The starting design is a 116-residue nanobody that has no well-defined seat on its target, the PRC barrel domain of ribosome maturation factor RimM from Natranaerobius thermophilus. All structures and binding outcomes here are computed, and none is measured.

Target: EEDEYYFDQITGLSVVTVEDEFLGTVTNIYQTGSNDVYEVSKEQDDKPILIPALYEVVKKIDLDEQIMIVDLPEGL

Starting design: QLQLVESGGGLVQAGGSMRLSCAASGTGDYLVMGWHRQAPGKQRELVAKILLGLPIYDDSVKGRFTISRDNTKNTVYLQMNSLKVEDTAVYYCAALLLDELREYYWGQGTQVTVSS

Backbone model:
């Protein structure tokens, strides 16, 4: 289907918020049975962010530009 | 240098419509193109933007304003319908280049005045 992606397509994407904030790149994917969780980190910080692969969170994946756009709820 | 040229502002009656245009004169891939506004005595605030094809609107304009982009002309448009006196502001075009993720480029602004 149109919104199905393989791990090698997701790994390495630059992750940007809807507020235009760069969060890092996808370094790992954890499968939890209900939804995948993307590990996102900047090389220098080494403090990864865990982003659930939910419709309300992952807004767009642009494979041509190698960018994932996310909308993070307040407090995350 | 990237230059952003706004056009289409002016005076309009409340309830009316207006369309703003912004043409980018530089070369490059744009991560963001969009519009901000600043009313007298207020901070500049987002109105609408297109982030890699994803339109994003401030809640105050949802349903009334529509943003669109013509990639062949590097031009972004803001269609403003059902205008209110509260929409009166200077409207600035803004762009963020894909390979320059640090700072927005800004236009000089165009005045939109909505009279009751």
């Amino acid at each position: 289907e149109e919104d199905e992606y393989y791990f090698d397509q997701i790994t390495g994407l630059s992750v940007v918020t809807v507020e235009d904030e760069f969060l890092g790149t996808v370094t790992n994917i954890y499968q939890t049975g209900s939804n995948d969780v993307y590990e996102v980190s900047k090389e220098q910080d080494d403090k990864p962010i865990l982003i659930p692969a939910l419709y309300e969170v992952v807004k767009k994946i642009d494979l041509d530009e190698q960018i994932m756009i996310v909308d993070l709820p307040e407090g995350l | 240098q990237l230059q952003l040229v706004e056009s289409g502002g002016g005076l309009v009656q409340a309830g009316g419509s207006m369309r703003l245009s912004c043409a980018a004169s530089g070369t490059g891939d744009y991560l963001v193109m969009g519009w901000h506004r600043q009313a007298p005595g207020k901070q500049r605030e987002l109105v609408a933007k297109i982030l890699l094809g994803l339109p994003i609107y401030d809640d105050s304009v949802k349903g009334r304003f529509t943003i669109s982009r013509d990639n062949t002309k590097n031009t972004v448009y803001l269609q403003m319908n059902s205008l209110k006196v509260e929409d009166t502001a200077v409207y600035y075009c803004a762009a963020l280049l894909l390979d320059e993720l640090r700072e927005y480029y800004w236009g000089q602004g165009t005045q939109v005045t909505v009279s009751s």

Numbering runs sequentially along each chain, without an antibody scheme. Mutations are always in the binder, and each mutant is built on and compared with the template, the best design so far.

Q: True or false: Leu51Ile/Tyr104Leu, in CDR2 and CDR3, boosts predicted affinity. Neither original residue has a dependable contact.

A: False; predicted affinity goes down. The mutant finds no clear seat either, so contacts cannot tell us why.

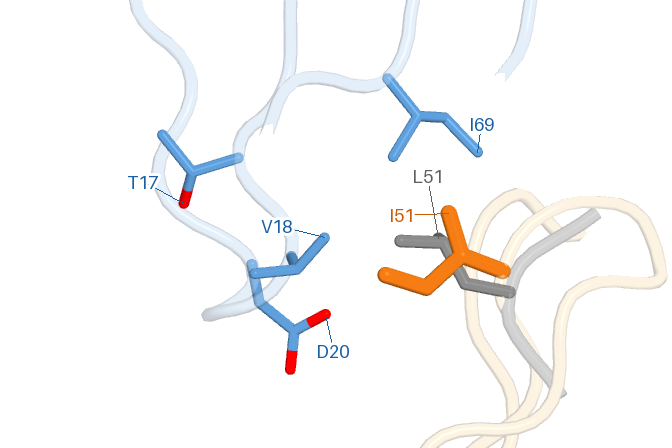
Leu51Ile with target Thr17, Val18, Asp20 and Ile69, showing the old side chain in gray, the new in orange and the target's residues in blue. Throughout, dashed lines are the polar contacts of just the one model drawn; only those that persist from model to model count as bonds in the text.

Q: Say we engineer Leu31Trp/Leu54Trp, enlarging CDR1 and CDR2 leucines that have no settled partners. Gain, loss or no real change in predicted binding?

A: A predicted loss. The added aromatic surface leaves the binder's position unresolved.

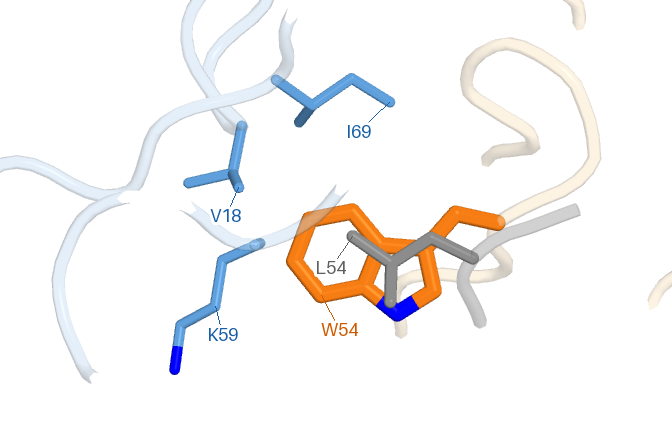
Leu54Trp with target Val18, Lys59 and Ile69.

Q: Does Ile56Leu/Leu97Pro/Asp99Ser, at CDR2 and CDR3 sites without established contacts, give the target a stronger predicted partner?

A: No, an equivalent one in the model. Moving a branch, stiffening the backbone and removing a charge bring no definite placement, so the template stays.

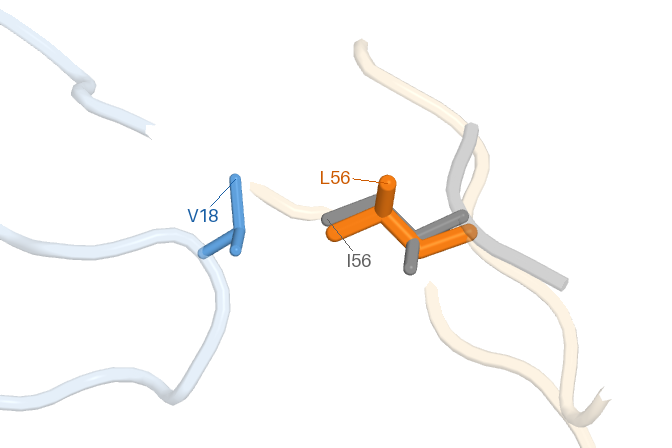
Ile56Leu with target Val18.

Q: True or false: Leu31Val/Leu52Ile/Gly53Trp raises predicted affinity. These CDR1 and CDR2 residues have no reliable partners.

A: False; predicted affinity drops. The docking is still too uncertain to suggest a cause.

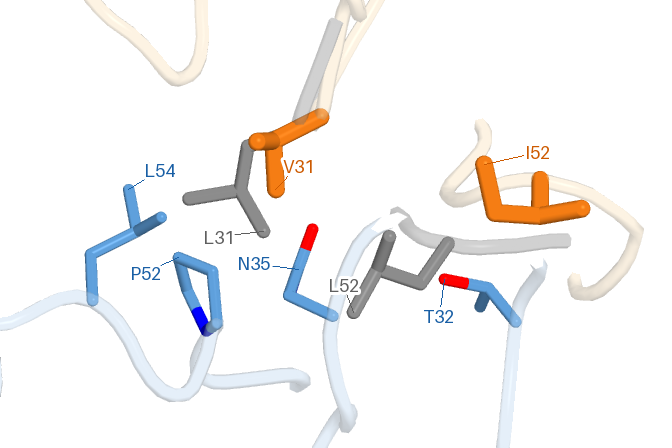
Leu52Ile/Leu31Val with target Thr32, Asn35, Pro52 and Leu54, the old binder overlaid on the new pose.

Q: Suppose we make Val32Asp/Leu51Val/Leu52His/Leu54Trp, replacing aliphatic residues of unknown contacts in CDR1 and CDR2. Should we expect gain, loss or no change?

A: A computed loss. With four mutations and no trustworthy interface, we cannot assign blame.

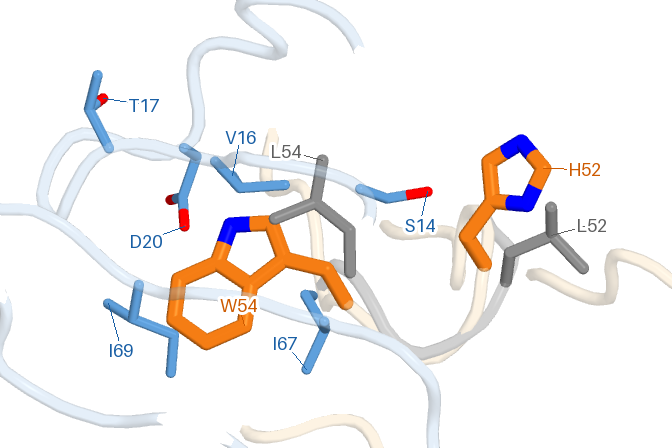
Leu52His/Leu54Trp with target Ser14, Val16, Thr17, Asp20, Ile67 and Ile69, the old binder overlaid on the new pose.

Q: Can you tell whether Val32Lys/Lys49His makes a stronger predicted partner? It shifts a positive charge from CDR2 to CDR1, between sites with no assigned contacts.

A: It makes a weaker one in the model, again without a clear arrangement to explain it. The starting design remains the template.

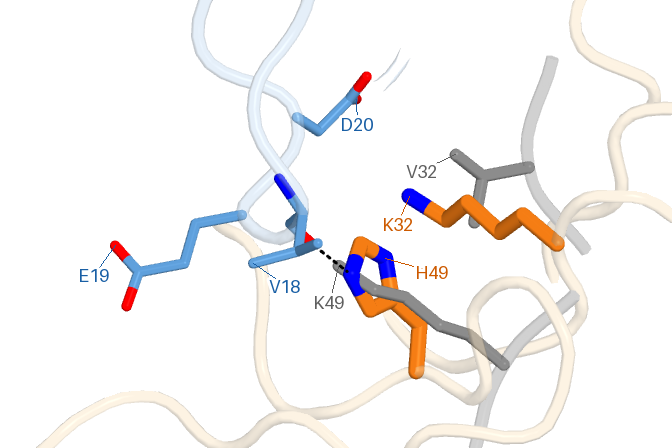
Lys49His/Val32Lys with target Val18, Glu19 and Asp20.

Q: True or false: Val32Ser/Leu98Ile, changing CDR1 and CDR3 residues that lack firm contacts, increases predicted affinity.

A: True, predicted affinity goes up, and a defined interface appears. Binder Ser32 hydrogen-bonds to target Asp20, while binder Ile98 rests against target Glu65 and Ile67. A small hydroxyl plausibly suits the carboxylate better than valine does, though either mutation could drive the gain. This becomes the template.

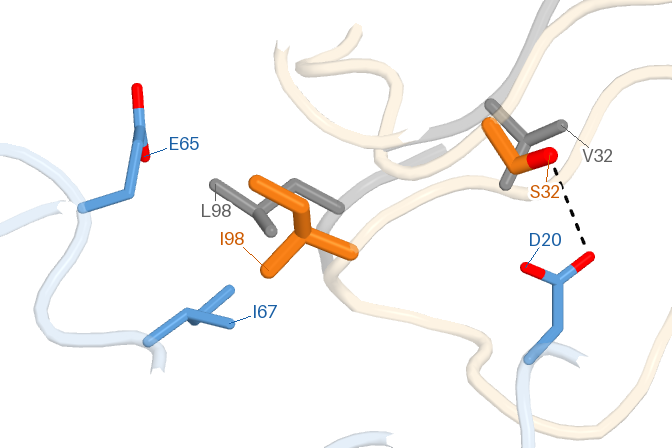
Leu98Ile/Val32Ser with target Asp20, Glu65 and Ile67.

Q: Say we introduce Leu52Tyr/Ile56Val in CDR2. Binder Leu52 makes a backbone hydrogen bond with target Lys60 and lies against the target's strand residues Ile67 and Ile69; binder Ile56 covers target Val18. Predicted gain, loss or no change?

A: A large predicted loss, and the binder's seat becomes uncertain. The ring may crowd the strand, or the shorter valine may uncover target Val18.

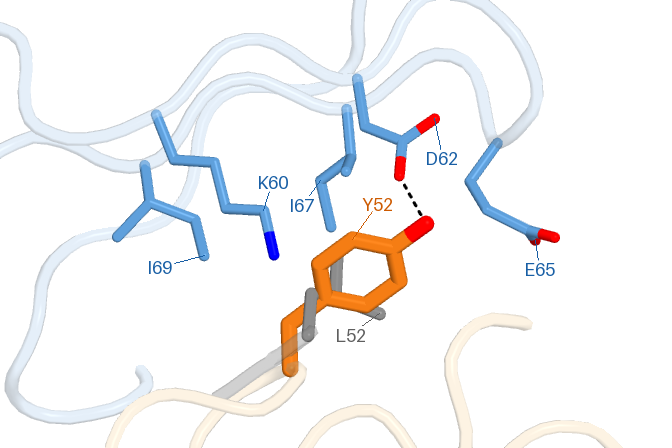
Leu52Tyr with target Lys60, Asp62, Glu65, Ile67 and Ile69.

Q: Does Asp29Ser/Leu96Ser/Arg102Gly make a stronger predicted partner? Binder Asp29, in CDR1, sits near the similarly charged target Glu65. In CDR3, Leu96 leans on target Asp20, and Arg102 has no lasting contact.

A: Yes, a stronger one in the model, and our new template. Binder Ser29 and Ser96 only graze target Glu65 and Asp20, respectively, and binder Gly102 has no steady partner. Binder Lys49 loses its packing against target Asp20. Easing charge repulsion and withdrawing a greasy group from a carboxylate may both help, although neither is tested alone.

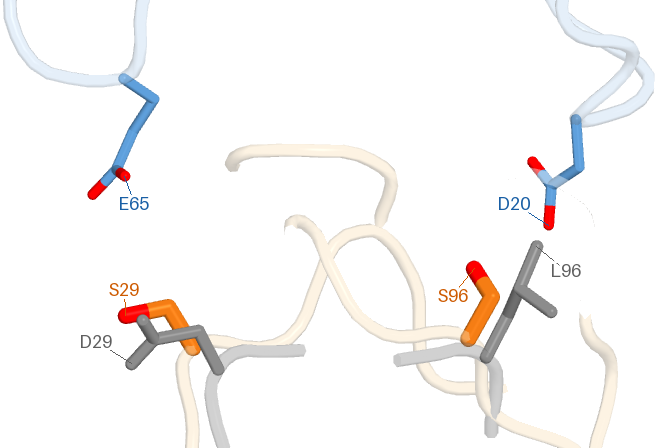
Leu96Ser/Asp29Ser with target Asp20 and Glu65.

Q: True or false: Ser96Gly/Leu101Pro in CDR3 lifts predicted affinity. Binder Ser96 brushes target Asp20, and binder Leu101 nestles against target Val16 and Phe22.

A: False; predicted affinity stays level, and we keep the template. Binder Gly96 has no steady contact, and binder Pro101 retains only target Phe22. Meanwhile, target Asp20 gains packing from binder Leu31 and a backbone-to-backbone hydrogen bond with binder Gly102. The gains and losses may simply cancel.

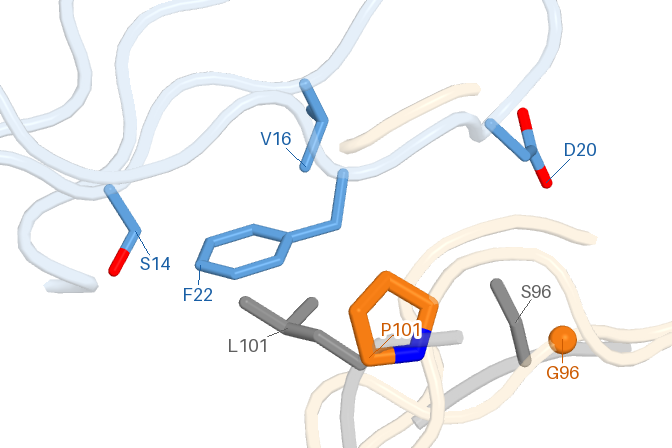
Leu101Pro/Ser96Gly with target Ser14, Val16, Asp20 and Phe22.

Q: Suppose CDR2 receives Leu51Val/Leu52Arg/Gly53Glu. Binder Leu51 spans target Val18 and Ile69, binder Leu52 engages target Lys60, Ile67 and Ile69, and binder Gly53 skims that lysine. Predicted gain, loss or no change?

A: A large predicted loss, with no reliable docking left. Valine may underfill the hydrophobic patch, and arginine may be repelled by target Lys60.

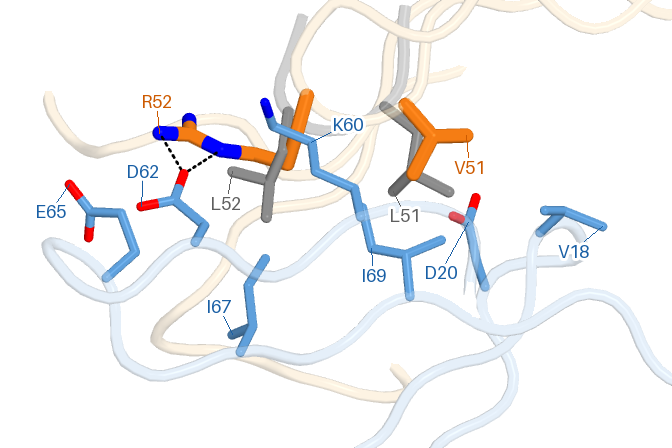
Leu52Arg/Leu51Val with target Val18, Asp20, Lys60, Asp62, Glu65, Ile67 and Ile69.

Q: Would Ser32Lys/Lys49Asn/Leu52His give a stronger predicted partner? Target Asp20 takes a hydrogen bond from binder Ser32 and a salt bridge from binder Lys49, which also hydrogen-bonds to the backbone of target Val18. Binder Leu52 meets target Lys60, Ile67 and Ile69.

A: No, a far weaker one in the model, with no settled position. Disrupting the polar grip on target Asp20 is a likely cause, and a lysine at binder position 32 apparently cannot compensate.

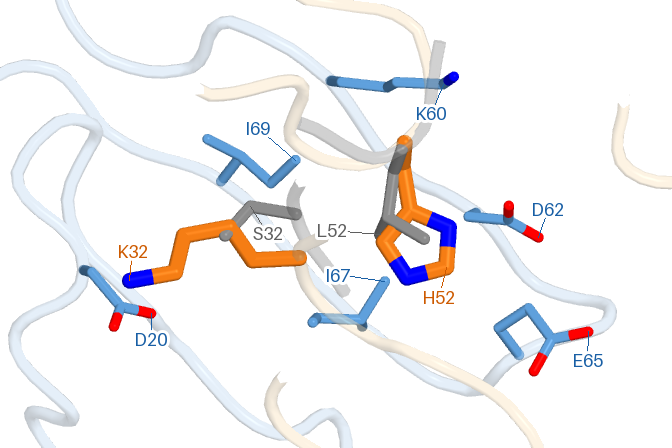
Leu52His/Ser32Lys with target Asp20, Lys60, Asp62, Glu65, Ile67 and Ile69.

Q: True or false: Leu51Ile/Tyr104Leu boosts predicted affinity on the present template. Binder Leu51 touches target Val18 and Ile69, while binder Tyr104 both hydrogen-bonds to and presses on target Asp20.

A: True, predicted affinity rises, and we carry both forward. Binder Ile51 keeps target Ile69, and binder Leu104 touches target Asp20 without the hydrogen bond. These sparser contacts do not explain the gain. Notice that the same pair sets the starting design back: its effect depends on the surrounding sequence.

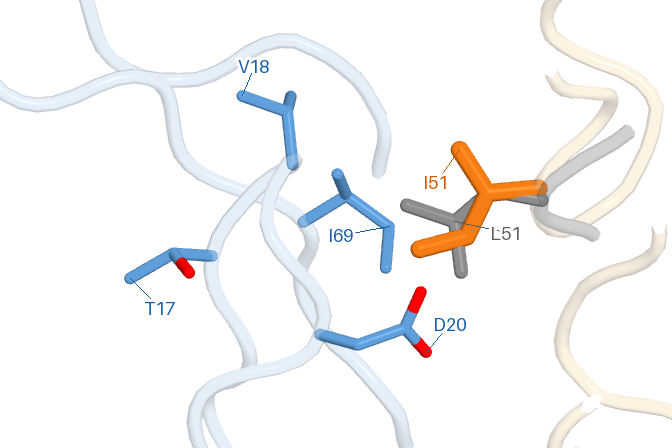
Leu51Ile with target Thr17, Val18, Asp20 and Ile69.

Q: Say we engineer Ile51Val/Gly102Asn. Binder Ile51 rests on target Ile69, and binder Gly102 just reaches target Asp20 and Phe22. Predicted gain, loss or no change?

A: A large predicted loss, and the interface is no longer defined. Dropping a methyl group may loosen the packing, or CDR3 may now depend on glycine's smallness and flexibility.

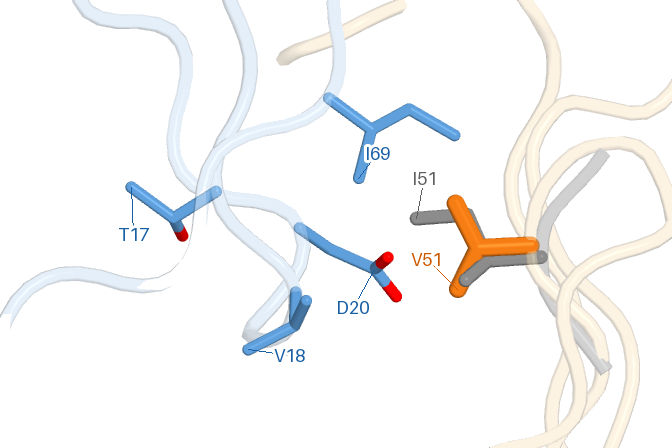
Ile51Val with target Thr17, Val18, Asp20 and Ile69.

Q: Is Ser32Phe/Leu104Phe a stronger predicted partner? Both original residues meet target Asp20, the serine by a hydrogen bond and the leucine by packing.

A: No, the prediction is far weaker, with no dependable placement. Phenylalanine cannot replace serine's hydrogen bond, and two rings probably crowd the carboxylate.

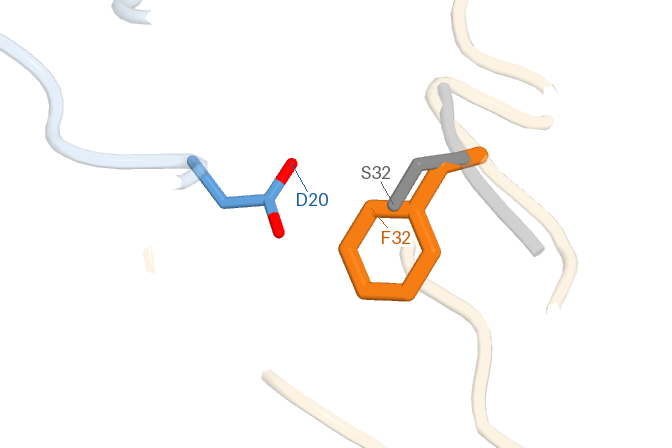
Ser32Phe with target Asp20.

Q: True or false: Ile98Leu/Gly102Asn raises predicted affinity. Binder Ile98 lies against target Glu65 and Ile67, and binder Gly102 grazes target Asp20 and Phe22.

A: False; predicted affinity falls sharply. Binder Leu98 keeps only target Glu65, and binder Asn102 merely brushes target Phe22. Elsewhere, binder Leu31 leaves target Val16, while target Asp20 loses a hydrogen bond from binder Ser96 and packing from binder Leu104. Both mutants containing Gly102Asn fare badly, which casts suspicion on it without isolating it.

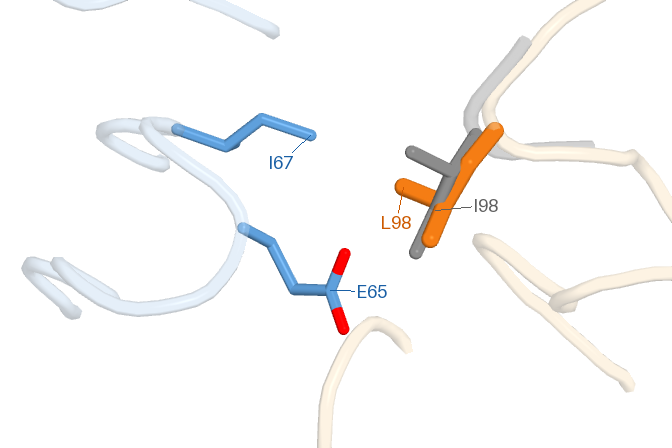
Ile98Leu with target Glu65 and Ile67.

Q: Suppose we make Lys49Asp/Leu101Ile/Gly102Leu. Binder Lys49 bonds to target Asp20 and the backbone of target Val18, binder Leu101 covers target Val16 and Phe22, and binder Gly102 skims target Asp20 and Phe22. Predicted gain, loss or no change?

A: A large predicted loss, and the binder docks differently. Its Asp49 hydrogen-bonds to and rests on target Ser34, its Leu102 meets target Tyr30 and Gln31, and its Ile101 has no steady partner. Turning a salt bridge into repulsion plausibly drives it from the original site.

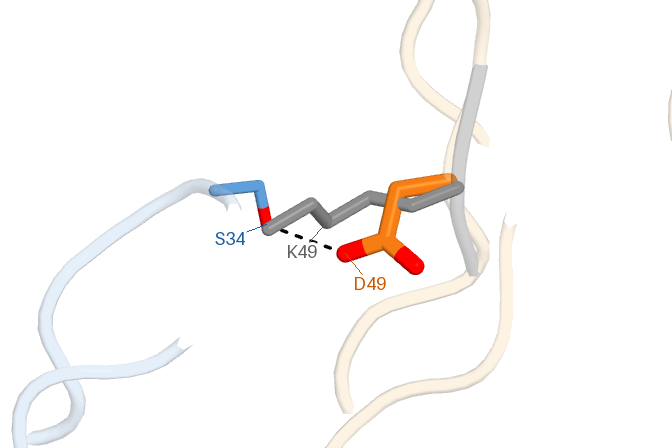
Lys49Asp with target Ser34, the old binder overlaid on the new pose.

Q: Does Gly28Phe/Leu52Glu/Pro55Ile/Asp99Ser, spread over all three CDRs, give a stronger predicted partner? Of these binder residues, only Leu52 has steady contacts: its backbone bond with target Lys60 and packing against target Ile67 and Ile69.

A: Yes, a stronger one in the model, and it becomes the template. Binder Glu52 keeps the backbone bond, adds a salt bridge to target Lys60, and touches target Ile69 and Asp62, despite the latter's like charge. Binder Leu31, Ile51 and Leu54 gain contact with target Ile67, Val18 and Ile69, respectively. The salt bridge is a likely contributor, though the other three mutations, still without steady contacts, could reshape the loops.

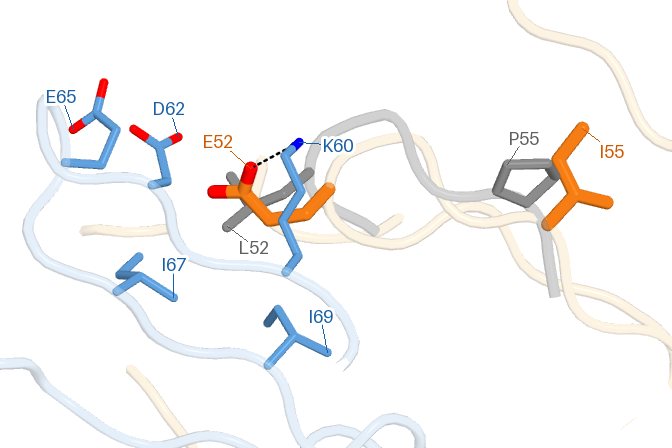
Leu52Glu/Pro55Ile with target Lys60, Asp62, Glu65, Ile67 and Ile69.

Q: True or false: Ser32Tyr/Leu54Val/Ile98Arg improves predicted affinity. Binder Ser32 hydrogen-bonds to target Asp20, binder Leu54 touches target Ile69, and binder Ile98 rests on target Glu65 and Ile67.

A: False; predicted affinity drops steeply, and the placement becomes unclear. Tyrosine probably holds its hydroxyl too far out to mimic serine, while valine and arginine may spoil the hydrophobic packing.

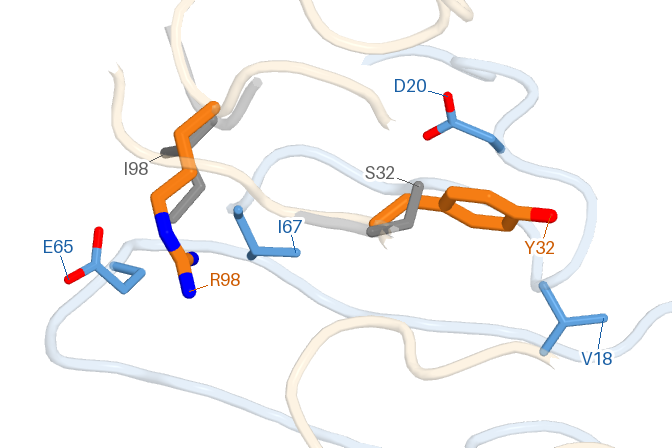
Ile98Arg/Ser32Tyr with target Val18, Asp20, Glu65 and Ile67.

The best design overall carries Gly28Phe/Asp29Ser/Val32Ser/Leu51Ile/Leu52Glu/Pro55Ile/Leu96Ser/Leu98Ile/Asp99Ser/Arg102Gly/Tyr104Leu. It is predicted to bind far better than the start, with moderate confidence in its interface.

Final design: QLQLVESGGGLVQAGGSMRLSCAASGTFSYLSMGWHRQAPGKQRELVAKIIEGLIIYDDSVKGRFTISRDNTKNTVYLQMNSLKVEDTAVYYCAASLISELGELYWGQGTQVTVSS

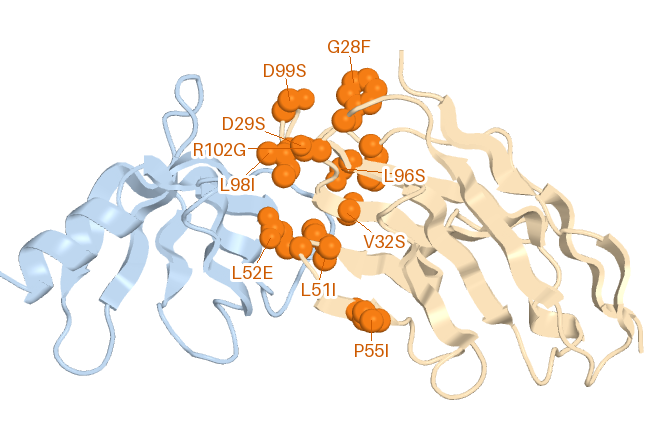
The whole final complex, with the target pale blue, the binder pale orange and side chains that differ from the start as orange spheres.

So what does this target want? The predictions favor a polar grip on target Asp20: small hydroxyls from binder Ser32 and Ser96, a positive charge from binder Lys49, and binder Leu104 alongside. Next to it, they favor aliphatic side chains at binder positions 31, 51, 54, 56, 98 and 101, covering the target's hydrophobic Val16, Val18, Phe22, Ile67 and Ile69. They also favor glutamate at binder position 52 to meet target Lys60, a neutral residue at binder position 29 near target Glu65, and glycine at binder position 102.

In the binder, the predictions disfavor bulky or charged residues at 32, losing the lysine at 49, valine at 51, rings or positive charge at 52, and replacing Ile98 or Gly102. Every mutant combines several mutations, so each of these single-position preferences remains an inference.